A minibinder against a cyclic nucleotide-binding domain-containing protein

A tyrosine on one of the target's helices lies against two different helices of the binder, midway between a loop carrying a proline and a phenylalanine and a helical stretch bearing methionines. The target is a cyclic nucleotide-binding domain-containing protein from Syntrophobacteraceae, possibly represented here by a single domain, and the binder is a 77-residue minibinder. All structures are predicted and every statement about binding is inferred from them, with nothing measured.

Target sequence: MIHSEELRQSPFLADFTESDIAHLAQIALPTRWRPGEAIFSARSPAKYLYILKSGSILLCFPNGRSFVVREPGQLLGWSSLVSPFHYTATGLCLTESTLFQFPNSELYKLFQMDAGLGQRVMQKIAAIMQERKPYRTREIRA

Starting binder sequence: KKKKLTIEEFMEFMKKLWKEFNSNNPEDVYKEVKKEFGDNDEFEVLFKKFEKDFDDDDNDLTFFEFMFELFLLYLSQ

Structure prediction before any mutation:
């Protein structure tokens, strides 16, 4: 768990209620990663959603495209909430990085109790999917 | 009263639907949802809404939107 103030800095959560932020903070786990570590790998099971607290993460897509996420509050691993629940990119730490980790099953249980919160999170994911369409590829074929 | 899927069971069900959707068998998606949720006018409306959209350029986004609406229906059970 973390303090709600840490999440309020996120632009992705600007339109969430104080109750939404408090509930997310209760399930969030702070994590720390060293340069060169993979937070997640393309095609692996996606069990965690992340919000960047600090650092720089390189997202590497199977089609060879990449970009860096470095703004605090950015969402990583949205595929953890989207069927078939596998990561579409590899997330590599370029610098020492700290992220808030959210288990996908705990998020779905939270959405079961609060459908409005679930709707707001899923709308953010839809927007990310639309923005990142040029980087999203179909699964690499054998 | 029929027992509601757990969250974990719901997530596995959505994974199955994704596989069936990607095999180009929309009949199988409908059949599986009907088997799980029974006869439901809200489901028929939901399926008809997304059936015509499944041929667009971004099928992954369309399927996600379908999954989300199905999740809302699951919550209403």
């Amino acid at each position: 768990m973390i303090h709600s103030e840490e999440l309020r800095q996120s632009p992705f959560l600007a339109d969430f209620t104080e109750s939404d932020i408090a509930h997310l903070a209760q399930i969030a786990l702070p994590t720390r990663w060293r340069p060169g570590e993979a937070i997640f790998s393309a095609r692996s099971p996606a069990k965690y959603l992340y919000i960047l607290k600090s650092g720089s993460i390189l997202l590497c897509f199977p089609n060879g495209r990449s970009f860096v996420v470095r703004e605090p509050g950015q969402l990583l691993g949205w595929s953890s909430l989207v069927s078939p629940f596998h990561y579409t990119a590899t997330g590599l730490c370029l610098t020492e990085s700290t992220l808030f980790q959210f288990p996908n099953s705990e998020l779905y249980k939270l959405f079961q109790m609060d459908a409005g919160l679930g709707q707001r999170v899923m709308q953010k994911i839809a927007a990310i999917m639309q923005e990142r369409k040029p980087y999203r590829t179909r699964e690499i074929r054998a | 009263k029929k027992k509601k899927l757990t969250i974990e069971e719901f997530m596995e069900f959505m994974k199955k639907l994704w596989k069936e959707f990607n095999s180009n068998n929309p009949e199988d998606v409908y059949k599986e949802v009907k088997k799980e949720f029974g006869d439901n006018d809200e489901f028929e409306v939901l399926f008809k809404k997304f059936e015509k959209d499944f041929d667009d350029d971004d099928n992954d986004l369309t399927f996600f939107e379908f999954m989300f609406e199905l999740f809302l229906l699951y919550l209403s059970q």

The tyrosine is the target's Tyr108. In the starting design, the binder's first helix covers it along with Lys109 and the loop from Ser83 to Phe85. The binder's fourth helix runs from Arg136, past Met129 and Met122, to Phe111 and Gln112. Residues numbered above 77 always belong to the target, and every replacement is made in the binder. Each mutant is built on the best design so far and compared with it.

The first mutant, Phe63His, alters a fourth-helix residue that only grazes the target's Ser83. It is predicted to lose much of its affinity, and no reliable pose emerges. So marginal a contact does not explain so large an effect.

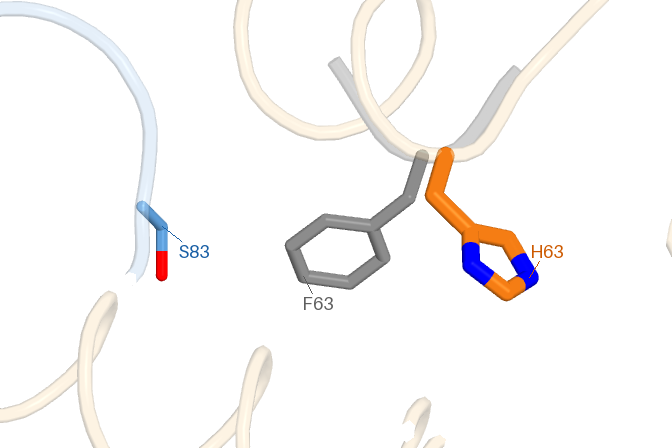
Phe63His laid onto the earlier pose near Ser83, with the old side chain gray, the new one orange and target residues blue. Throughout, dashed lines are the polar contacts of just the one model drawn; a bond that most other predictions lack is treated as absent in the text.

Asp60Glu lengthens an acidic side chain on the fourth helix that forms a salt bridge with the target's Arg136. The replacement is computed to be strongly affinity-reducing, and the complex cannot be placed with confidence. Since the charge is unchanged, the extra methylene may put the carboxylate in a less useful position.

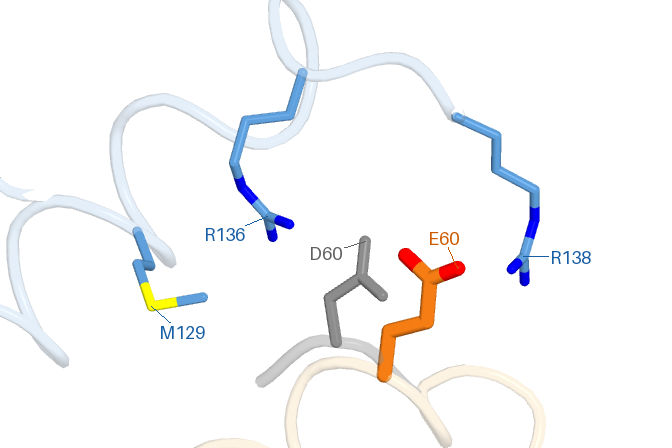
Asp60Glu laid onto the earlier pose, with the target's Met129, Arg136 and Arg138.

On the first helix, Ile7Tyr replaces a side chain that rests against the target's Tyr108, Lys109 and Gln112. It is a large predicted loss for binding and leaves the pose uncertain. A compact hydrocarbon can nestle against the ring and the aliphatic stems of these residues, where the longer, rigid tyrosine may not fit.

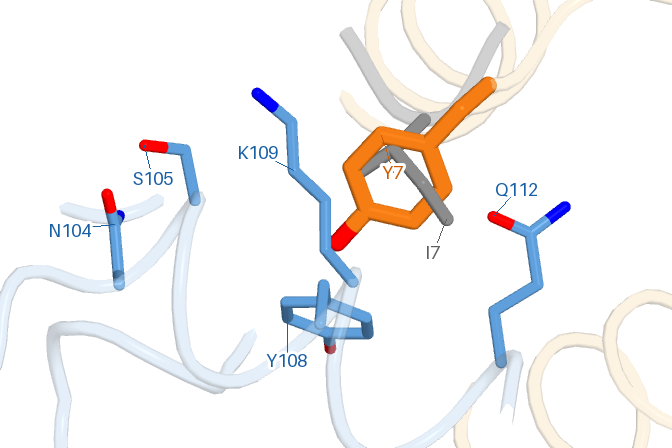
Ile7Tyr laid onto the earlier pose, with the target's Tyr108, Lys109 and Gln112.

Phe64Val shrinks a fourth-helix residue seated among the target's Val82, Met122, Ile125, Ala126 and Met129. Modelled binding drops sharply, with no dependable arrangement of the two chains. Valine probably leaves too much of this hydrophobic patch uncovered.

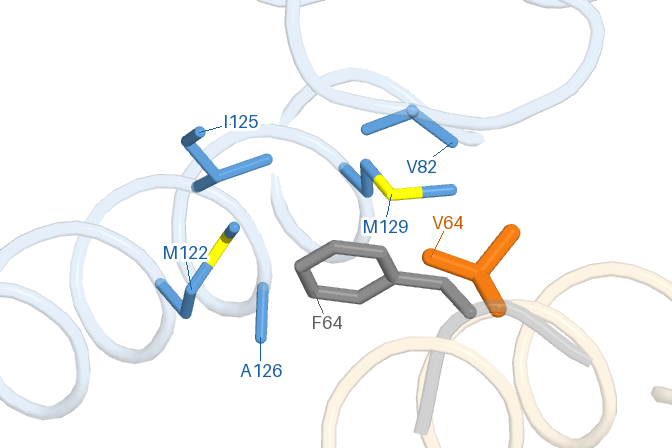
Phe64Val laid onto the earlier pose, with the target's Val82, Met122, Ile125, Ala126 and Met129.

Leu75Phe lies near the end of the fourth helix, where the leucine touches the target's Gln112. The mutant is predicted to gain affinity by a wide margin and becomes the best design so far. Phe75 still meets Gln112, but its neighbours find new partners: Phe68 reaches Phe111, Phe71 reaches Gln112, and Leu72 reaches Ala115. Meanwhile, Met14 and Lys15 give up backbone hydrogen bonds to Ser83, and Met67 leaves Val82. The broader ring seems to settle this end of the helix more fully against the target.

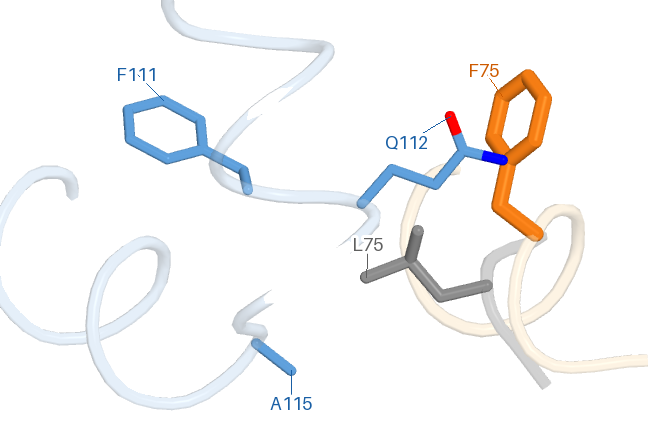
Leu75Phe with the target's Phe111, Gln112 and Ala115.

With Phe75 carried forward, Lys15Tyr changes a first-helix residue lying along Pro84 and Phe85 in the target's loop. The change is predicted to reduce affinity. The tyrosine keeps Pro84 but trades Phe85 for His86, and Met14, Phe63 and Met67 pick up contacts with Ser83. The salt bridge from Glu8 to the target's Lys109 disappears, so the ring may shift the helix at a cost the new contacts do not repay.

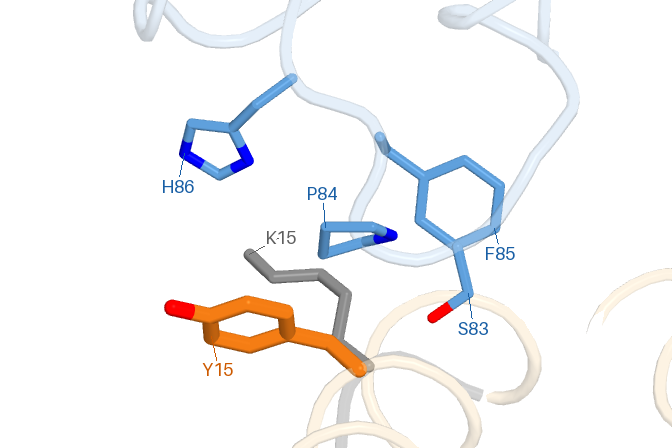
Lys15Tyr with the target's Ser83, Pro84, Phe85 and His86.

Leu72Tyr replaces a fourth-helix leucine in contact with the target's Ala115 and Gln119. It is a computed loss for binding. The tyrosine keeps Ala115, lies against Phe111 and hydrogen-bonds to that residue's backbone, but lets go of Gln119. The new bond may not make up for removing the hydroxyl from water and losing the leucine's fit.

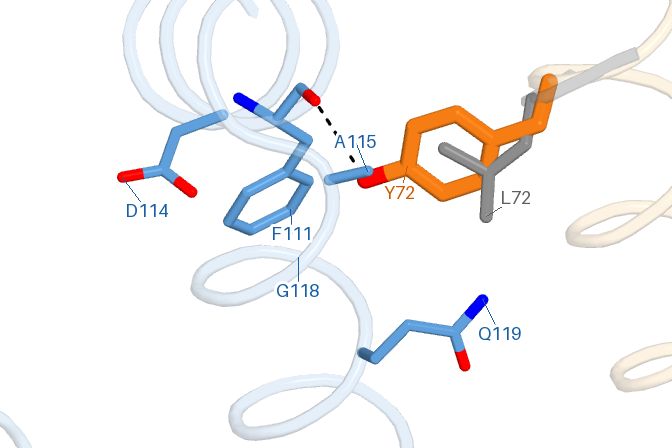
Leu72Tyr with the target's Phe111, Ala115 and Gln119.

Ile7Lys puts a positive charge where the isoleucine meets the target's Tyr108, Lys109 and Gln112. Predicted binding drops steeply, and no trustworthy pose is found. Repulsion from Lys109 may contribute, though the result with uncharged tyrosine suggests that isoleucine's compact, nonpolar shape matters too.

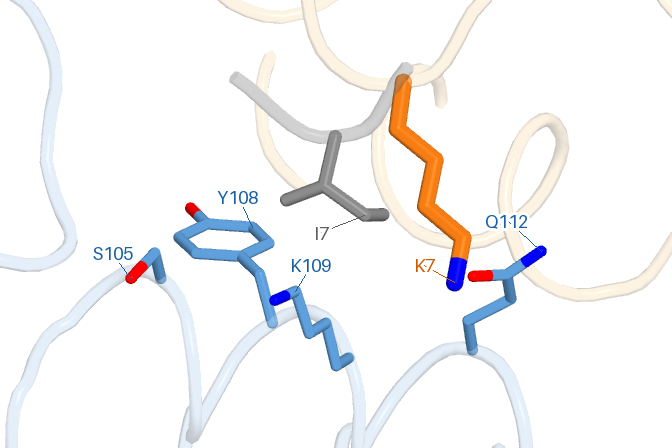
Ile7Lys laid onto the earlier pose, with the target's Ser105, Tyr108, Lys109 and Gln112.

Phe68Arg changes a ring in the middle of the fourth helix that touches the target's Tyr108, Phe111, Gly118, Gln119 and Met122. This mutant is expected to lose affinity. The arginine hydrogen-bonds to Gln119 and packs only against Met122, which Phe71 now also reaches. Met14 and Lys15 regain their backbone bonds to Ser83 but leave Phe85, and Leu72 leaves Gln119. A bulky charged group is probably ill suited to these largely nonpolar surroundings.

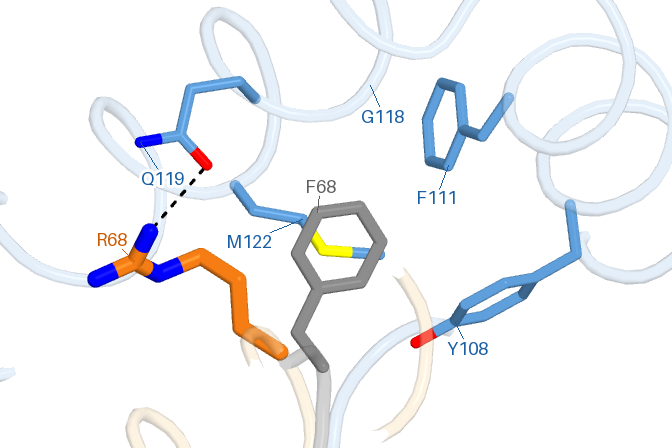
Phe68Arg with the target's Tyr108, Phe111, Gln119 and Met122.

Phe64Ile returns to the ring that covers the target's Val82, Met122, Ile125, Ala126 and Met129. In the modelled complex the replacement is roughly affinity-neutral, and it is not kept. Isoleucine holds only Val82 and Met129, while Lys15 loses Phe85 and Asp58 no longer rests on Lys133. An aromatic ring is evidently dispensable here. Isoleucine may supply bulk that valine lacks, but valine was tried before Phe75 was present, so the comparison is imperfect.

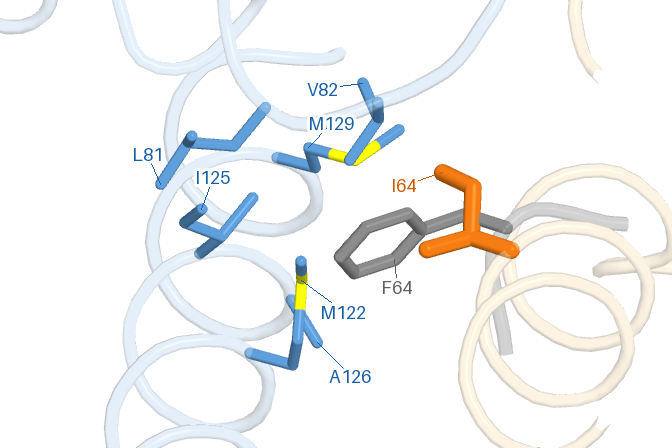
Phe64Ile with the target's Val82, Met122, Ile125, Ala126 and Met129.

Met11Ile affects a first-helix side chain that spans the target's Phe85, Asn104 and Tyr108. It is a predicted loss for binding. The isoleucine retains both aromatic partners but no longer reaches Asn104. Lys15 also parts from Pro84, and the salt bridge from Asp58 to Arg136 is lost. Methionine's length and flexibility probably suit this space better than a short, branched chain.

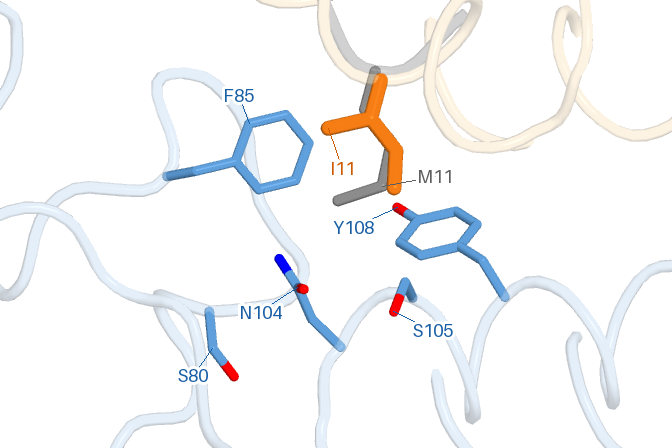
Met11Ile with the target's Phe85, Asn104 and Tyr108.

Glu65Asp shortens a fourth-helix residue that just brushes the target's Ala126. Computed binding stays about level, and the glutamate is retained. The aspartate makes no lasting contact, and Asp58 moves its salt bridge from Arg136 to Lys133. Position 65 appears peripheral, and the exchange of one basic partner for another seems to cost little.

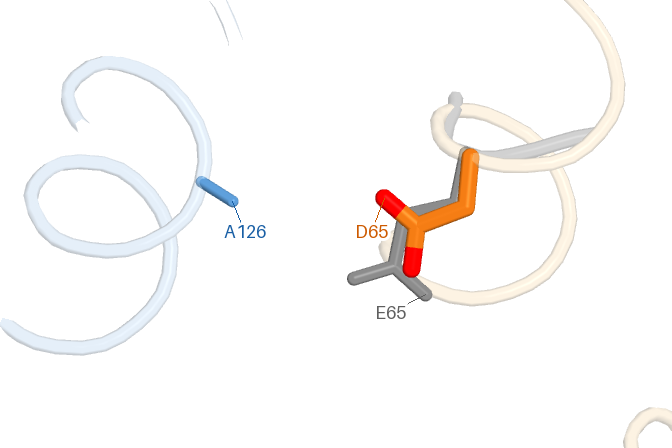
Glu65Asp with the target's Ala126.

Phe63His is now made in the design carrying Phe75, where the phenylalanine again scarcely reaches the target's Ser83. The mutant is predicted to keep about the same affinity and is not adopted. The histidine has no steady partner on the target, and Asp58 again switches its salt bridge from Arg136 to Lys133. The contrast with the first mutant suggests that the Phe75 design can absorb a disturbance that the starting design could not.

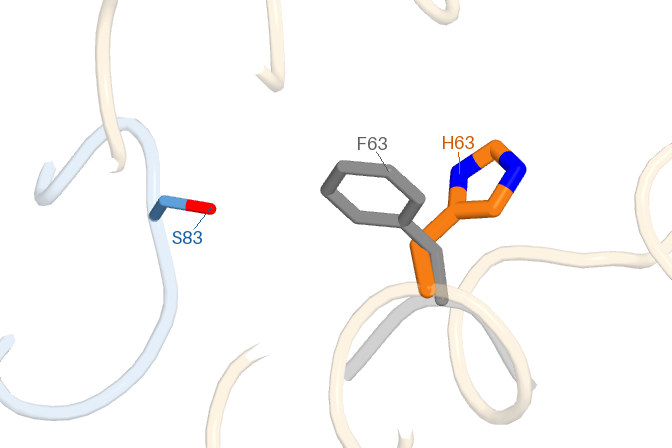
Phe63His with the target's Ser83.

Phe71Val removes a fourth-helix ring that lies against the target's Tyr108, Phe111 and Gln112. The replacement is modelled as strongly affinity-reducing, with no convincing pose. Valine is hydrophobic but probably too short to bridge the target's two aromatic residues.

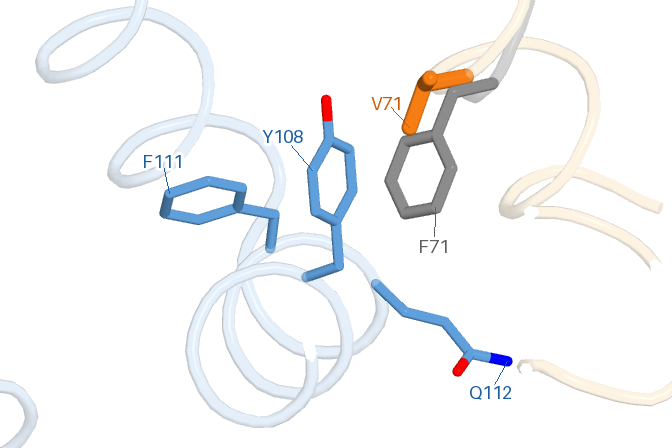
Phe71Val laid onto the earlier pose, with the target's Tyr108, Phe111 and Gln112.

Phe68Ile puts a branched aliphatic chain in place of the ring touching the target's Tyr108, Phe111, Gly118, Gln119 and Met122. It is an expected loss for binding. Only the contact with Met122 survives, so the isoleucine may take up room without fitting the surface. Branching next to the backbone is also somewhat unfavourable in a helix.

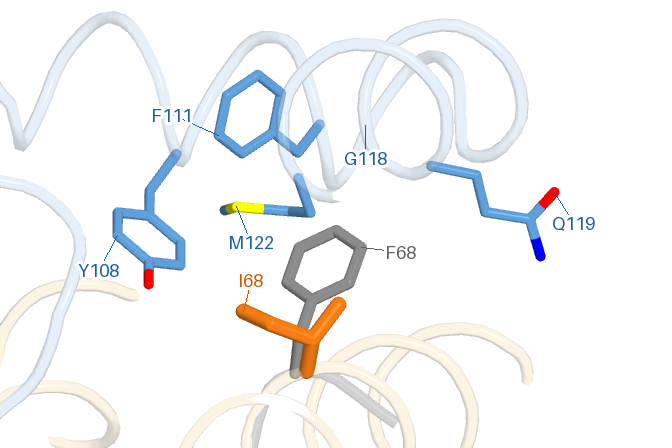
Phe68Ile with the target's Tyr108, Phe111, Gly118, Gln119 and Met122.

Met14Lys replaces a first-helix methionine that leans on the target's Phe85. Predicted binding falls a long way, and the binder has no well-defined position on the target. The two side chains are similar in length, so the likely problem is a charge placed in a nonpolar contact.

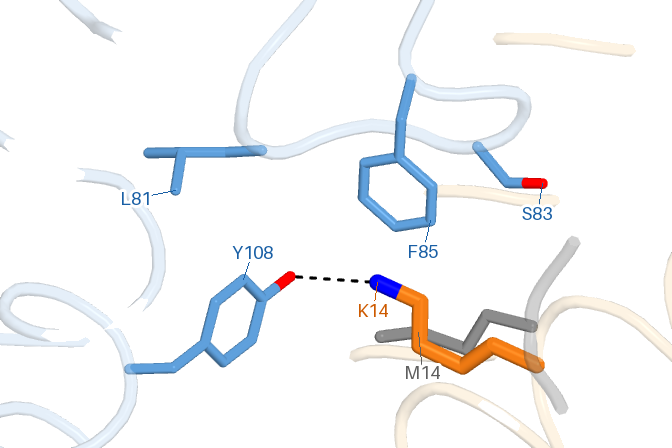
Met14Lys with the target's Leu81, Ser83, Phe85 and Tyr108.

Phe71Ser substitutes a small polar residue for the ring that meets the target's Tyr108, Phe111 and Gln112. The mutant is computed to lose affinity heavily, and its pose is unresolved. Serine and valine differ in polarity yet fare alike, which points to the missing size and flat surface of phenylalanine.

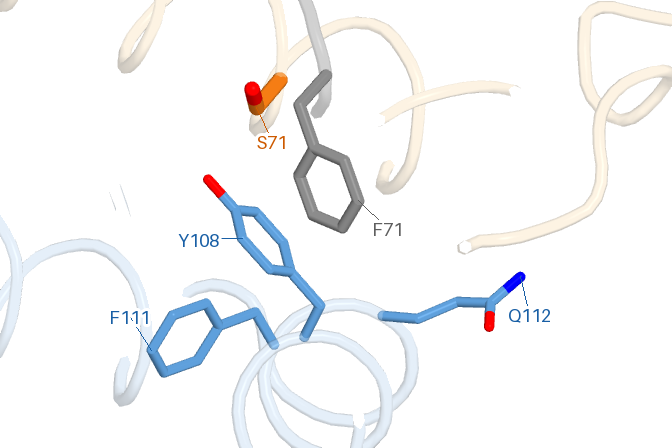
Phe71Ser laid onto the earlier pose, with the target's Tyr108, Phe111 and Gln112.

Phe68Ala cuts back to a methyl group the side chain that contacts the target's Tyr108, Phe111, Gly118, Gln119 and Met122. The change is predicted to enhance affinity, and the mutant becomes the best design so far. Alanine touches only Met122, just as isoleucine did, so the contacts do not explain the gain. One reading is that the position is cramped: phenylalanine partly pays for its bulk through packing, arginine and isoleucine do so less well, and alanine avoids the crowding while favouring the helix.

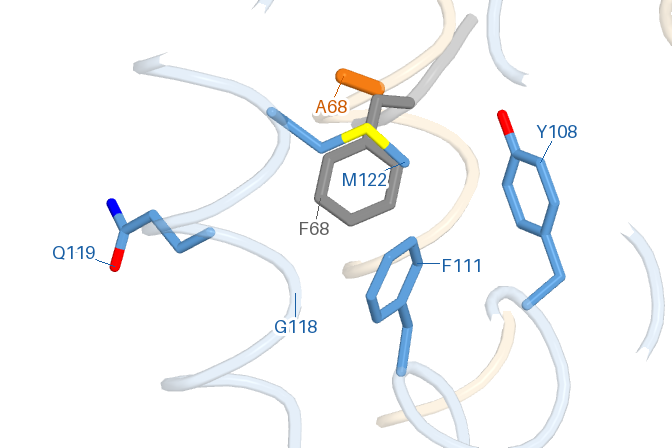
Phe68Ala with the target's Tyr108, Phe111, Gly118, Gln119 and Met122.

In the design carrying Ala68 and Phe75, Leu61Phe enlarges a fourth-helix residue resting on the target's Ala126, Met129 and Gln130. It is a large predicted loss for binding. The ring keeps the same partners, but Asp57 in the binder's preceding loop loses its backbone hydrogen bond to Lys133. The added bulk may prop this end of the helix away from the target.

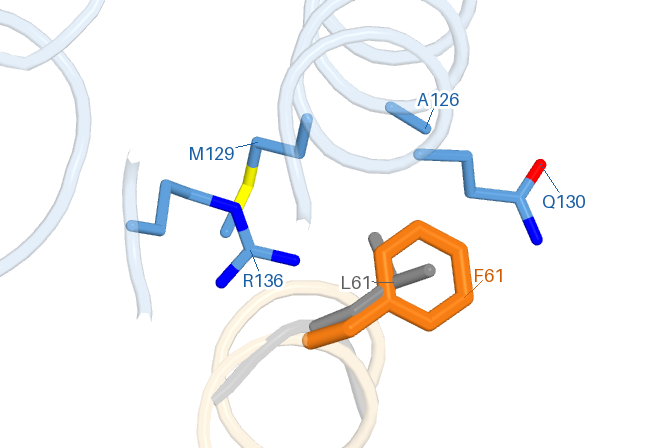
Leu61Phe with the target's Ala126, Met129, Gln130 and Arg136.

The best design overall is therefore Phe68Ala + Leu75Phe. It is predicted to bind far better than the starting design, and its interface is modelled with confidence.

Final binder sequence: KKKKLTIEEFMEFMKKLWKEFNSNNPEDVYKEVKKEFGDNDEFEVLFKKFEKDFDDDDNDLTFFEFMAELFLLYFSQ

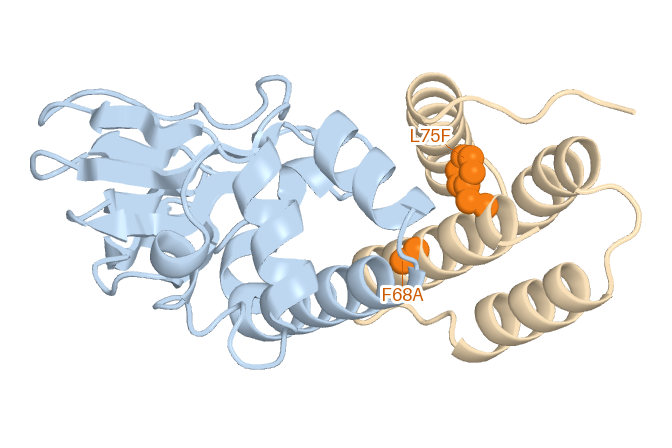
The final complex, with the target pale blue, the binder pale orange and the side chains that differ from the start as orange spheres.

The predictions favour a mainly hydrophobic interface with side chains sized to each position. Around the target's Tyr108 and Phe85, they favour a compact isoleucine at binder position 7 and flexible methionines at 11 and 14, with lysine preferred to tyrosine at 15. Against Tyr108, Phe111 and Gln112, they favour phenylalanine at 71, supported by another at 75 beside Gln112. The patch around Met122 and Met129 is best met by alanine at 68, a sizeable hydrophobe such as phenylalanine or isoleucine at 64, and leucine at 61. At the edges, acidic residues face the target's Lys109 and Arg136, and aspartate is preferred to glutamate at 60, at least in the starting design. Position 65 appears tolerant, as does 63 once Phe75 is present.

The predictions count against positive charge at 7, 14 and 68, aromatic rings at 7 and 61, tyrosine at 72, isoleucine at 11 and 68, valine at 64, and small side chains at 71. They also show that a new hydrogen bond or a wider set of contacts need not mean stronger computed binding.